The starting design was an antibody Fv directed at the S4 RNA-binding domain of tyrosine--tRNA ligase from Corynebacterium efficiens. All structures and changes in binding described here were predicted, not measured.

Target sequence: RTIVDLLIASGLVDSRGAARRTISEGGAYVNNERITADDWEPSESDLLHGQWLVLRKGKKNFAGVKI

Starting design: VH: QVQLVQSGAEVKKPGASVKVSCKAFGYTFNDFNIHWVRQAPGQGLEWVGWIFADDGLTNYAQKFQGRVTMTRDTSISTAYMELSRLRSDDTAVYYCARRYEEDKDPIGFAYWGQGTMVTVSS VL: DIQMTQSPSSVSASVGDRVTIACRASQSIDDQLNWYQQRPGKAPQLLIYAASKLQSGVPSRFSGSGSGTDFTLTINSLQPEDFATYYCQQDGGKSYTFGGGTKLEIK

A model of the two together, with the target as the first chain:
């Protein structure tokens, strides 16, 4: 699952287009690190407590995604 | 009401630099990117790049990489675009623009500055 | 970069006509396509976003369709104020490319 899929699954965006626009403008974050590649995928080392990612859109919109 | 107001026209010689300003009104400046788009006389639109007002992150079109610098001053809600080593084919109107945001989607350029004519001539 | 091919480059039409303008992306951009109208001496104005959604205040005679690589702007029943240049623009990649433009002229 890519960052695009995760953003949609998290509910931070409602389409692939919205996800890509968010990424291309530097507004997508995983565990507070900016993601700039729309094909980015998490590794095991990215998982919080072995199972969670914290996604952010812009400055204020957060969501947890369980892997 | 969202408004973008740009600095006045510039006349420059080849090899010089130009810095165009874009002052933002009517919204929280730090929350949005400012994009720059240019248009040579009689030609189409060409995207130059964006700056994110909050942290100053930039993204430049490959054609301008190494010649363009975008900055901002958040205390006066103003973005800047500087283009160096000017040549005659940099003659254009330079616009700043902001995307319209609807709910969860940053969408097309709904807000445009009035444009700044930059003329590069010997 | 994603290349945007816009056609035709110009079209002559009469008031009341229906006009279609095509835009093709060099790779799939899902719905990430916007349309703008530009009158001489003015900044562009957003007409359509996300391929088919009408910007607030834009007359309903304008419509957009398409997804993936092929997109169309349609103007039904042309009005005198519609004679302008139209641009498509993709926001599906890291850079934002415009089509070459279509100049709509009165016949």
């Amino acid at each position: 699952r890519t960052i695009v899929d995760l953003l949609i699954a998290s509910g931070l965006v409602d389409s692939r287009g919205a996800a890509r626009r968010t990424i291309s403008e530097g507004g997508a974050y995983v565990n507070n690190e900016r993601i700039t590649a729309d094909d980015w995928e998490p590794s095991e080392s990215d998982l919080l407590h072995g199972q969670w990612l914290v996604l952010r859109k812009g400055k204020k919109n957060f969501a947890g995604v369980k892997i | 009401q969202v408004q973008l107001v740009q600095s006045g026209a510039e006349v420059k010689k080849p090899g010089a630099s130009v810095k165009v300003s874009c002052k933002a009104f009517g919204y929280t400046f730090n929350d949005f990117n400012i994009h720059w788009v240019r248009q040579a006389p009689g030609q189409g639109l060409e995207w130059v790049g964006w700056i994110f007002a909050d942290d100053g992150l930039t993204n430049y079109a490959q054609k301008f990489q190494g010649r363009v610098t975008m900055t901002r001053d958040t205390s006066i809600s103003t973005a800047y675009m500087e283009l160096s080593r000017l040549r005659s084919d940099d003659t254009a109107v330079y616009y700043c623009a902001r995307r319209y945001e609807e709910d969860k989607d940053p969408i097309g350029f709904a807000y445009w500055g009035q444009g700044t004519m930059v003329t590069v001539s010997s | 970069d994603i290349q945007m091919t816009q056609s035709p480059s110009s079209v002559s039409a009469s008031v009341g006509d229906r006009v279609t303008i095509a835009c093709r992306a060099s790779q799939s951009i899902d719905d990430q396509l916007n349309w703008y109208q530009q009158r001489p001496g003015k900044a562009p104005q957003l007409l359509i976003y996300a391929a088919s959604k009408l910007q607030s205040g834009v007359p309903s005679r304008f419509s957009g369709s398409g997804s993936g690589t092929d997109f169309t702007l349609t103007i039904n029943s042309l009005q005198p104020e519609d004679f302008a240049t139209y641009y498509c623009q993709q926001d599906g990649g890291k850079s934002y490319t415009f089509g070459g433009g279509t100049k709509l002229e009165i016949k």

Numbering runs sequentially along each chain, not by an antibody scheme. Binder residues are marked VH or VL, and unmarked residues belong to the target.

The Fv sat over a target helix bearing Arg20, Arg21, Ser24 and Glu25. Aspartates from VL and CDR-H3 paired with the arginines, while VH His35 and VH Arg99 held Glu25. CDR-H2 reached the loop residues Arg34 and Lys59.

## Variant 1: VH Asn33Pro + VH Phe52Asp

VH Asn33 in CDR-H1 lay against Glu25 and hydrogen-bonded to its backbone, while VH Phe52 in CDR-H2 had no lasting contact. The predicted binding call was a gain, and this variant became the parent.

The proline still rested on Glu25, and the aspartate formed salt bridges with Arg34 and Lys59. Elsewhere, VH Lys104 gained a bridge to Asp14. Placing an acid between two basic residues probably helped, though neither mutation was tested alone.

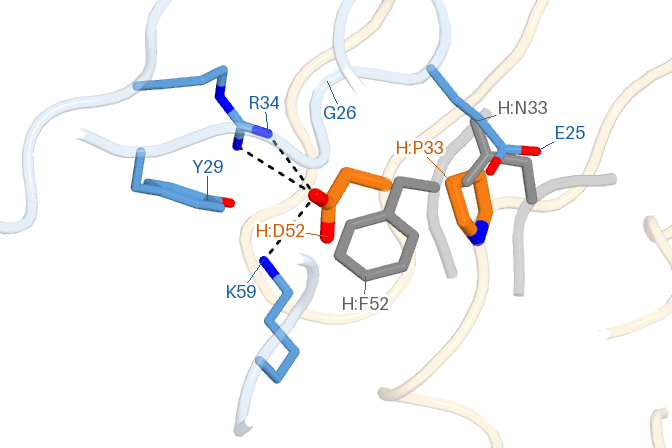
VH Asn33Pro + VH Phe52Asp near Glu25, Arg34 and Lys59, with old side chains gray, new ones orange and target residues blue. Throughout, dashed lines are the polar contacts of just the one model drawn; the text follows the consensus of the predictions, so the two can differ.

## Variant 2: VL Asp31Trp

VL Asp31 in CDR-L1 formed a salt bridge with Arg21. Compared with the parent, tryptophan was predicted to reduce affinity sharply.

The complex could not be modelled reliably, so no contacts explained the loss. A bulky ring may have fitted poorly beside the helix.

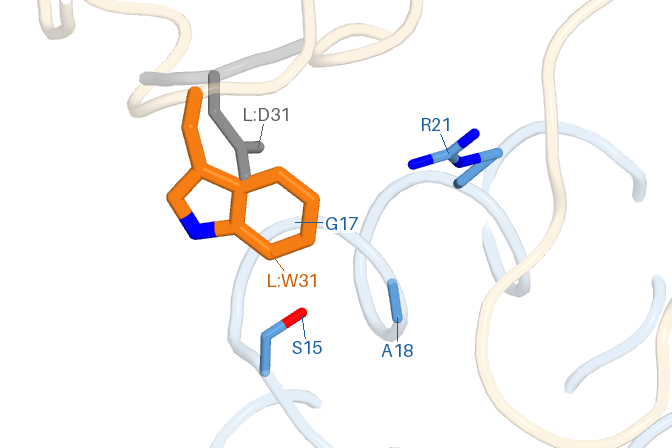
VL Asp31Trp near Gly17, Ala18 and Arg21.

## Variant 3: VH Asp52Tyr + VL Lys94Tyr

VH Asp52 bridged Arg34 and Lys59, whereas VL Lys94 in CDR-L3 only grazed Thr36. Here the two tyrosines lowered predicted binding.

VL Tyr94 lay against Ser24 and Thr36 and added backbone hydrogen bonds, but VH Tyr52 merely brushed its neighbors. The lost salt bridges apparently outweighed the new contacts.

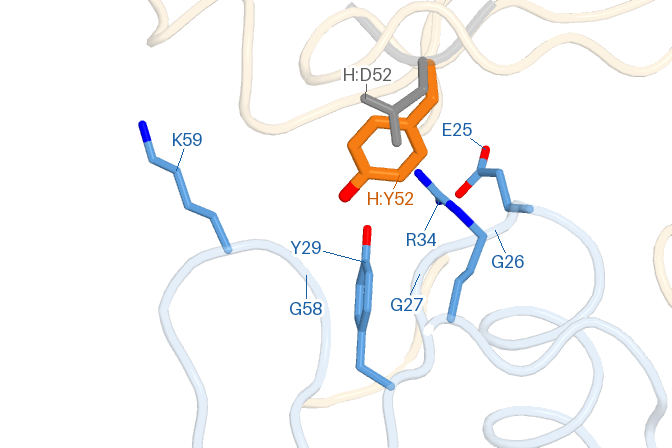
VH Asp52Tyr near Tyr29, Arg34 and Lys59.

## Variant 4: VH Pro33Ile + VH Asp54Pro

VH Pro33 rested on Glu25, and VH Asp54 in CDR-H2 paired with Lys59. The modelled interaction lost much of the parent's strength.

No dependable structure emerged. Proline at VH 54 removed a charge and may have distorted the loop, but either mutation could have been responsible.

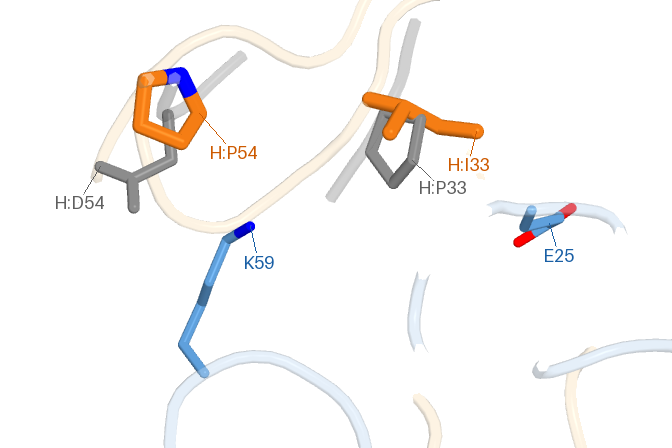
VH Pro33Ile + VH Asp54Pro near Glu25 and Lys59.

## Variant 5: VH Leu57Phe

VH Leu57 in CDR-H2 leaned on Arg34. Phenylalanine was flagged as a large predicted affinity gain and was carried forward.

The ring met the same arginine, and VL Tyr96 settled against Ser24. A flat aromatic face probably suited the guanidinium group better than a branched chain, since it allows stacking and cation–π attraction.

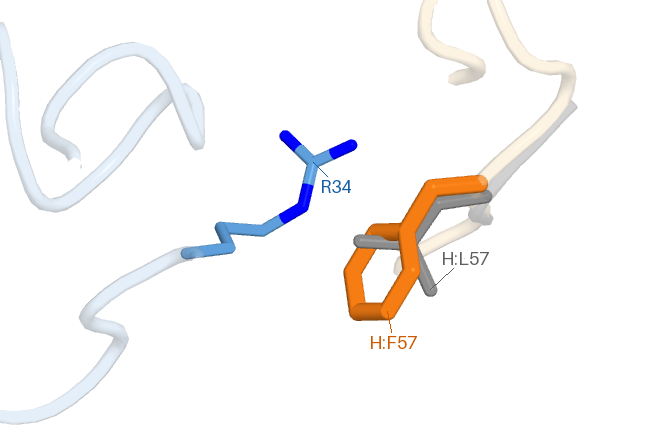
VH Leu57Phe beside Arg34.

## Variant 6: VH Glu101Arg + VL Tyr96Asn

VH Glu101 in CDR-H3 paired with Lys57, and VL Tyr96 in CDR-L3 hydrogen-bonded to the backbone of Ser24 and Glu25. The computed call on binding was a loss.

Neither replacement held a steady contact, and VH Lys104 lost its bonds to Gly11, Asp14 and Lys57. Asparagine was probably too short to reach the helix, while the charge reversal may have displaced CDR-H3.

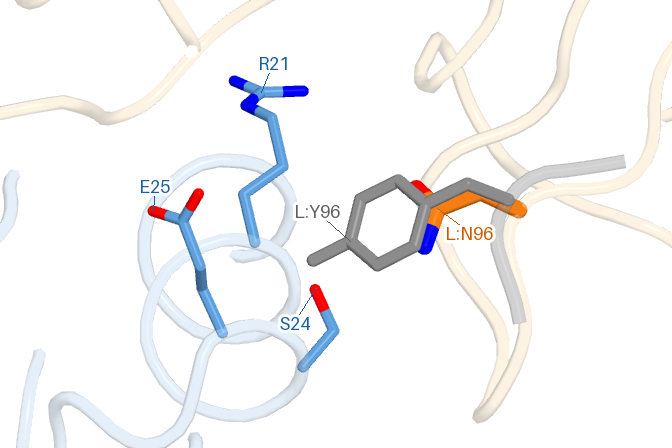
VL Tyr96Asn near Arg21, Ser24 and Glu25.

## Variant 7: VH Asp52Phe + VH Lys104Gly

In this parent VH Asp52 paired with Arg34. VH Lys104 in CDR-H3 bridged to Asp14 and hydrogen-bonded to Gly11 and Lys57. Relative to the parent, the mutations were predicted to reduce affinity greatly.

Phenylalanine lay against Gly26 and Arg34, glycine kept only the backbone bond to Lys57, and VH Glu101 lost its salt bridge. Added packing seemed a poor substitute for charge pairing.

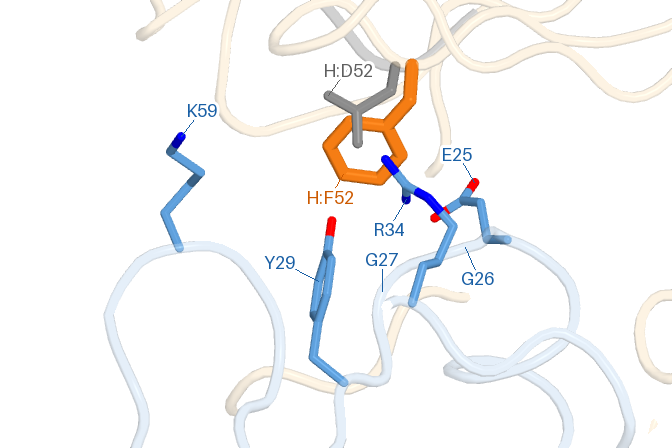
VH Asp52Phe near Gly26, Arg34 and Lys59.

## Variant 8: VL Asp31Leu + VL Gln32Glu

VL Asp31 paired with Arg21, while VL Gln32 touched Arg20 and hydrogen-bonded to the Gly17 backbone. Here the mutations lowered modelled binding.

Leucine found no stable partner, and glutamate bridged to Arg21 without keeping the Gly17 bond. Moving the acid along the loop thus preserved a salt bridge, but losing glutamine's hydrogen-bond donor may have been costly.

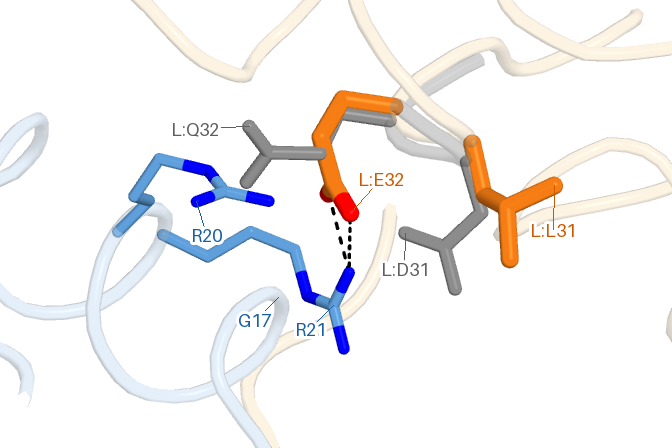
VL Asp31Leu + VL Gln32Glu near Gly17, Arg20 and Arg21.

## Variant 9: VH Asp54Phe + VH Pro106Glu

VH Asp54 bridged to Lys59, and VH Pro106 in CDR-H3 met Arg21 through packing and a backbone hydrogen bond. The predicted interaction was far weaker than the parent's.

Phenylalanine touched Lys59 without balancing its charge, while glutamate left Arg21 for a salt bridge with Lys57. That bridge apparently could not repay the losses.

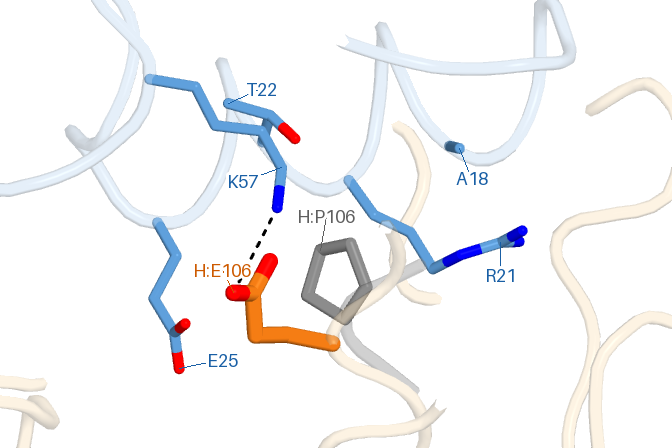
VH Pro106Glu near Arg21, Glu25 and Lys57.

## Variant 10: VH Trp50Asn + VH Asp105Met

VH Trp50 in CDR-H2 covered Glu25 and Gly26 and bonded to the Ser24 backbone. VH Asp105 in CDR-H3 touched Ala18 and paired with Arg21. The variant was flagged for a large expected loss of affinity.

Its placement was too uncertain to read contacts. Removing a broad ring and an acid together plausibly loosened the hold on the helix.

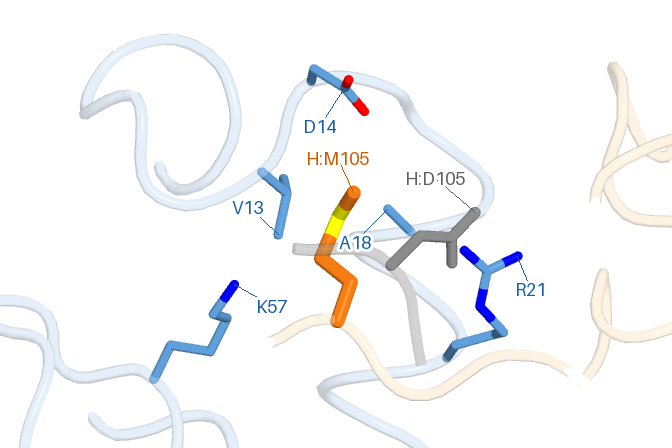
VH Asp105Met near Ala18 and Arg21.

## Variant 11: VH Trp50Tyr + VH Lys104Asn

VH Trp50 lay over Glu25 and Gly26, and VH Lys104 linked Gly11, Asp14 and Lys57. The binding prediction came out as a loss.

Tyrosine hydrogen-bonded to the backbone from Ser24 to Gly26, but asparagine kept only the backbone bond to Lys57. VH Glu101 and VH Pro106 also lost bonds, so a looser CDR-H3 may have outweighed anything tyrosine offered.

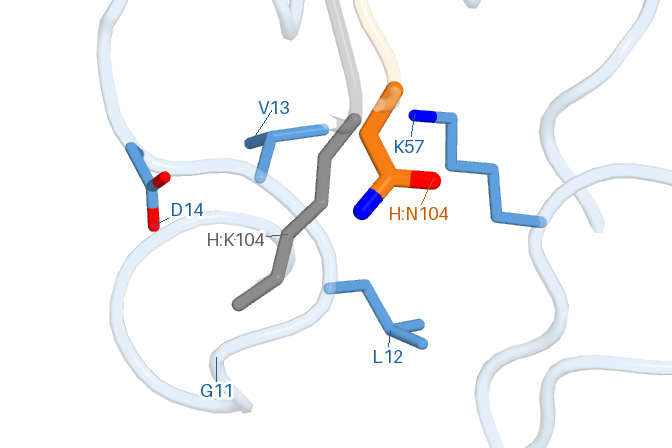
VH Lys104Asn near Gly11, Asp14 and Lys57.

## Variant 12: VH Asp55Thr + VL Gly92Ala

VH Asp55 in CDR-H2 paired with Arg34, while VL Gly92 in CDR-L3 skimmed Ser24. Against the parent, this variant was predicted to reduce affinity steeply.

Threonine offered Arg34 only a hydrogen bond, alanine made no lasting contact, and VL Tyr96 lost its bonds to the helix backbone. Both the missing charge and a shifted CDR-L3 could have contributed.

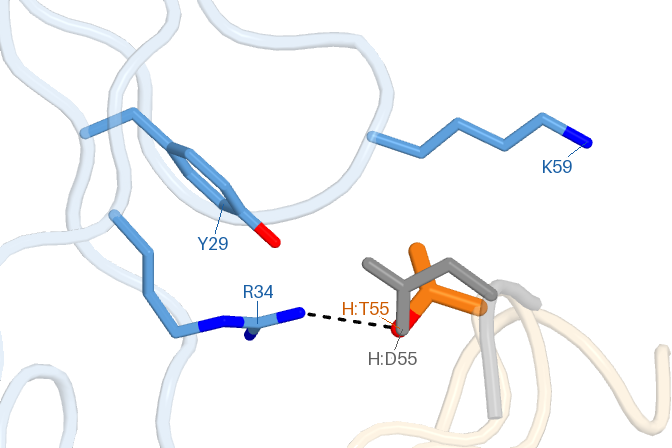
VH Asp55Thr near Tyr29, Arg34 and Lys59.

## Variant 13: VH His35Lys + VH Pro106Phe

VH His35 in CDR-H1 hydrogen-bonded to Glu25, and VH Pro106 sat against Arg21. Here computed binding fell markedly.

Lysine formed a salt bridge with Glu25, and phenylalanine touched Arg21 but lacked the backbone bond. These contacts hardly explained so large a drop, although crowding near VH Arg99, already paired with Glu25, was a possibility.

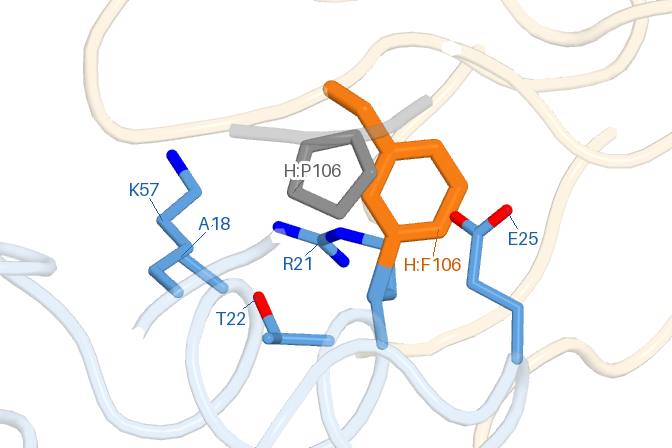
VH Pro106Phe near Arg21, Thr22 and Glu25.

## Variant 14: VH Asp55Glu + VL Asp30Tyr

VH Asp55 bridged to Arg34, and VL Asp30 in CDR-L1 to Arg20. The modelled interaction lost strength against the parent.

Glutamate preserved the Arg34 bridge, whereas tyrosine simply rested on Arg20. The lost charge pair was the likelier cause, though the longer acid may also have fitted less well.

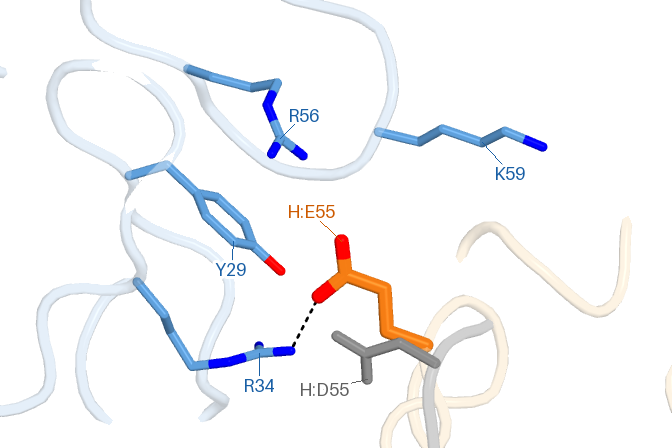
VH Asp55Glu near Arg34, Arg56 and Lys59.

## Variant 15: VH Pro106Arg + VL Gly92Tyr

VH Pro106 contacted Arg21, and VL Gly92 scarcely reached Ser24. The pair was flagged as a predicted affinity gain, and the variant became the parent.

Tyrosine lay against Arg20, while arginine only brushed Arg21 and Glu25. VH Trp50 and VH Lys104 gained packing, although VH Glu101 and VL Asp31 lost their salt bridges. Another ring on a target arginine was a plausible benefit, but the two mutations were not separated.

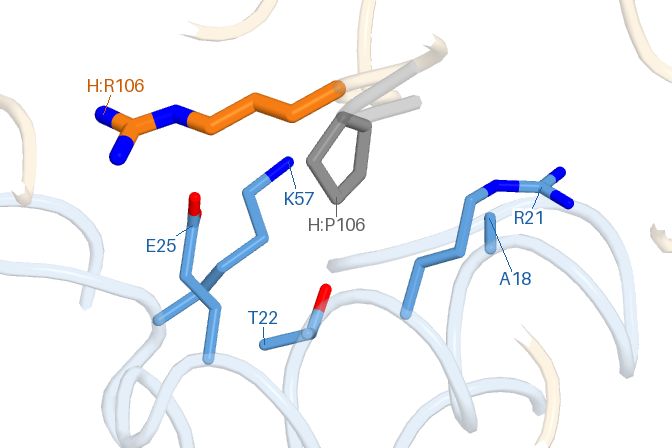
VH Pro106Arg near Arg21, Thr22 and Glu25.

## Variant 16: VH Asp54Phe + VH Lys104Gly

VH Asp54 paired with Lys59, and VH Lys104 engaged Gly11, Val13, Asp14 and Lys57. The call on predicted binding was a heavy loss.

Only packing on Lys59 and the backbone bond to Lys57 survived at these positions, and VH Asp31 lost a bridge to Lys60. As in the earlier variants carrying either mutation, lost charge pairs were the probable cause.

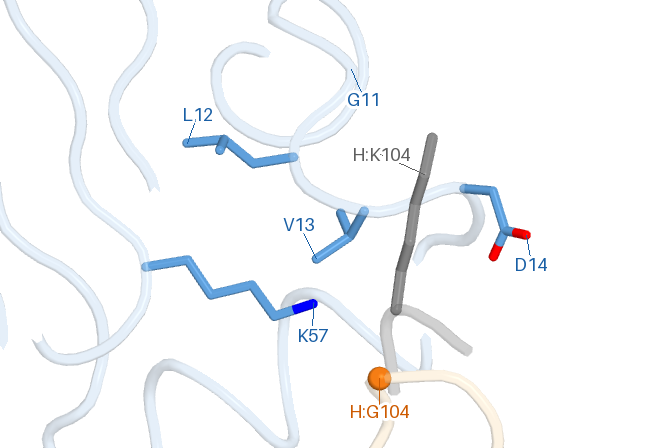
VH Lys104Gly near Gly11, Asp14 and Lys57.

## Variant 17: VH Asp55Lys + VL Tyr96Lys

VH Asp55 bridged to Arg34, and VL Tyr96 hydrogen-bonded to Ser24 and Glu25. Compared with the parent, the two lysines were expected to reduce affinity severely.

No trustworthy arrangement was found. Repulsion from Arg34 and loss of the tyrosine's bonds were reasonable guesses at the cause.

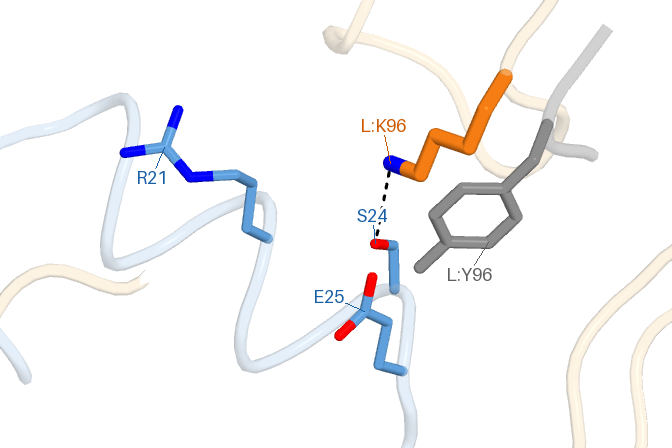
VL Tyr96Lys near Arg21, Ser24 and Glu25.

## The design and its target

Variant 15 was the best overall, with far stronger predicted binding than the start. It carried VH Asn33Pro + VH Phe52Asp + VH Leu57Phe + VH Pro106Arg + VL Gly92Tyr, and its interface was modelled with confidence.

Final design: VH: QVQLVQSGAEVKKPGASVKVSCKAFGYTFNDFPIHWVRQAPGQGLEWVGWIDADDGFTNYAQKFQGRVTMTRDTSISTAYMELSRLRSDDTAVYYCARRYEEDKDRIGFAYWGQGTMVTVSS VL: DIQMTQSPSSVSASVGDRVTIACRASQSIDDQLNWYQQRPGKAPQLLIYAASKLQSGVPSRFSGSGSGTDFTLTINSLQPEDFATYYCQQDYGKSYTFGGGTKLEIK

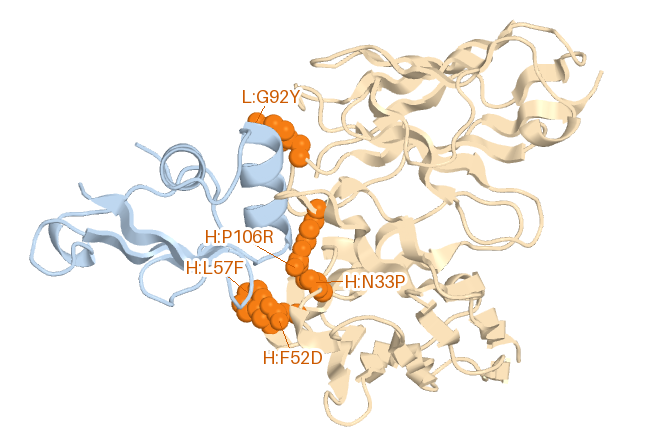
The final complex, with the target pale blue, the binder pale orange and side chains that differ from the start as orange spheres.

On this largely basic surface, the predictions favored aspartates at VH 52, 54 and 55 facing Arg34 and Lys59, and at VL 30 and VH 105 facing Arg20 and Arg21. They also favored aromatic rings added beside those acids, clearly for VH Phe57 on Arg34 and tentatively for VL Tyr92 on Arg20.

Around Ser24 and Glu25, the preferred design kept the hydrogen-bonding rings of VH His35, VH Trp50 and VL Tyr96, while the long, positive VH Lys104 reached Asp14. VH Arg99 and VL Asp91 also formed salt bridges with the helix but were never varied.

The predictions disfavored trading the paired acids for neutral or positive residues, shortening VH Lys104, and putting hydrophobic bulk at VL 31. Because most mutations came in pairs, the firmest preferences were for phenylalanine at VH 57 and against tryptophan at VL 31.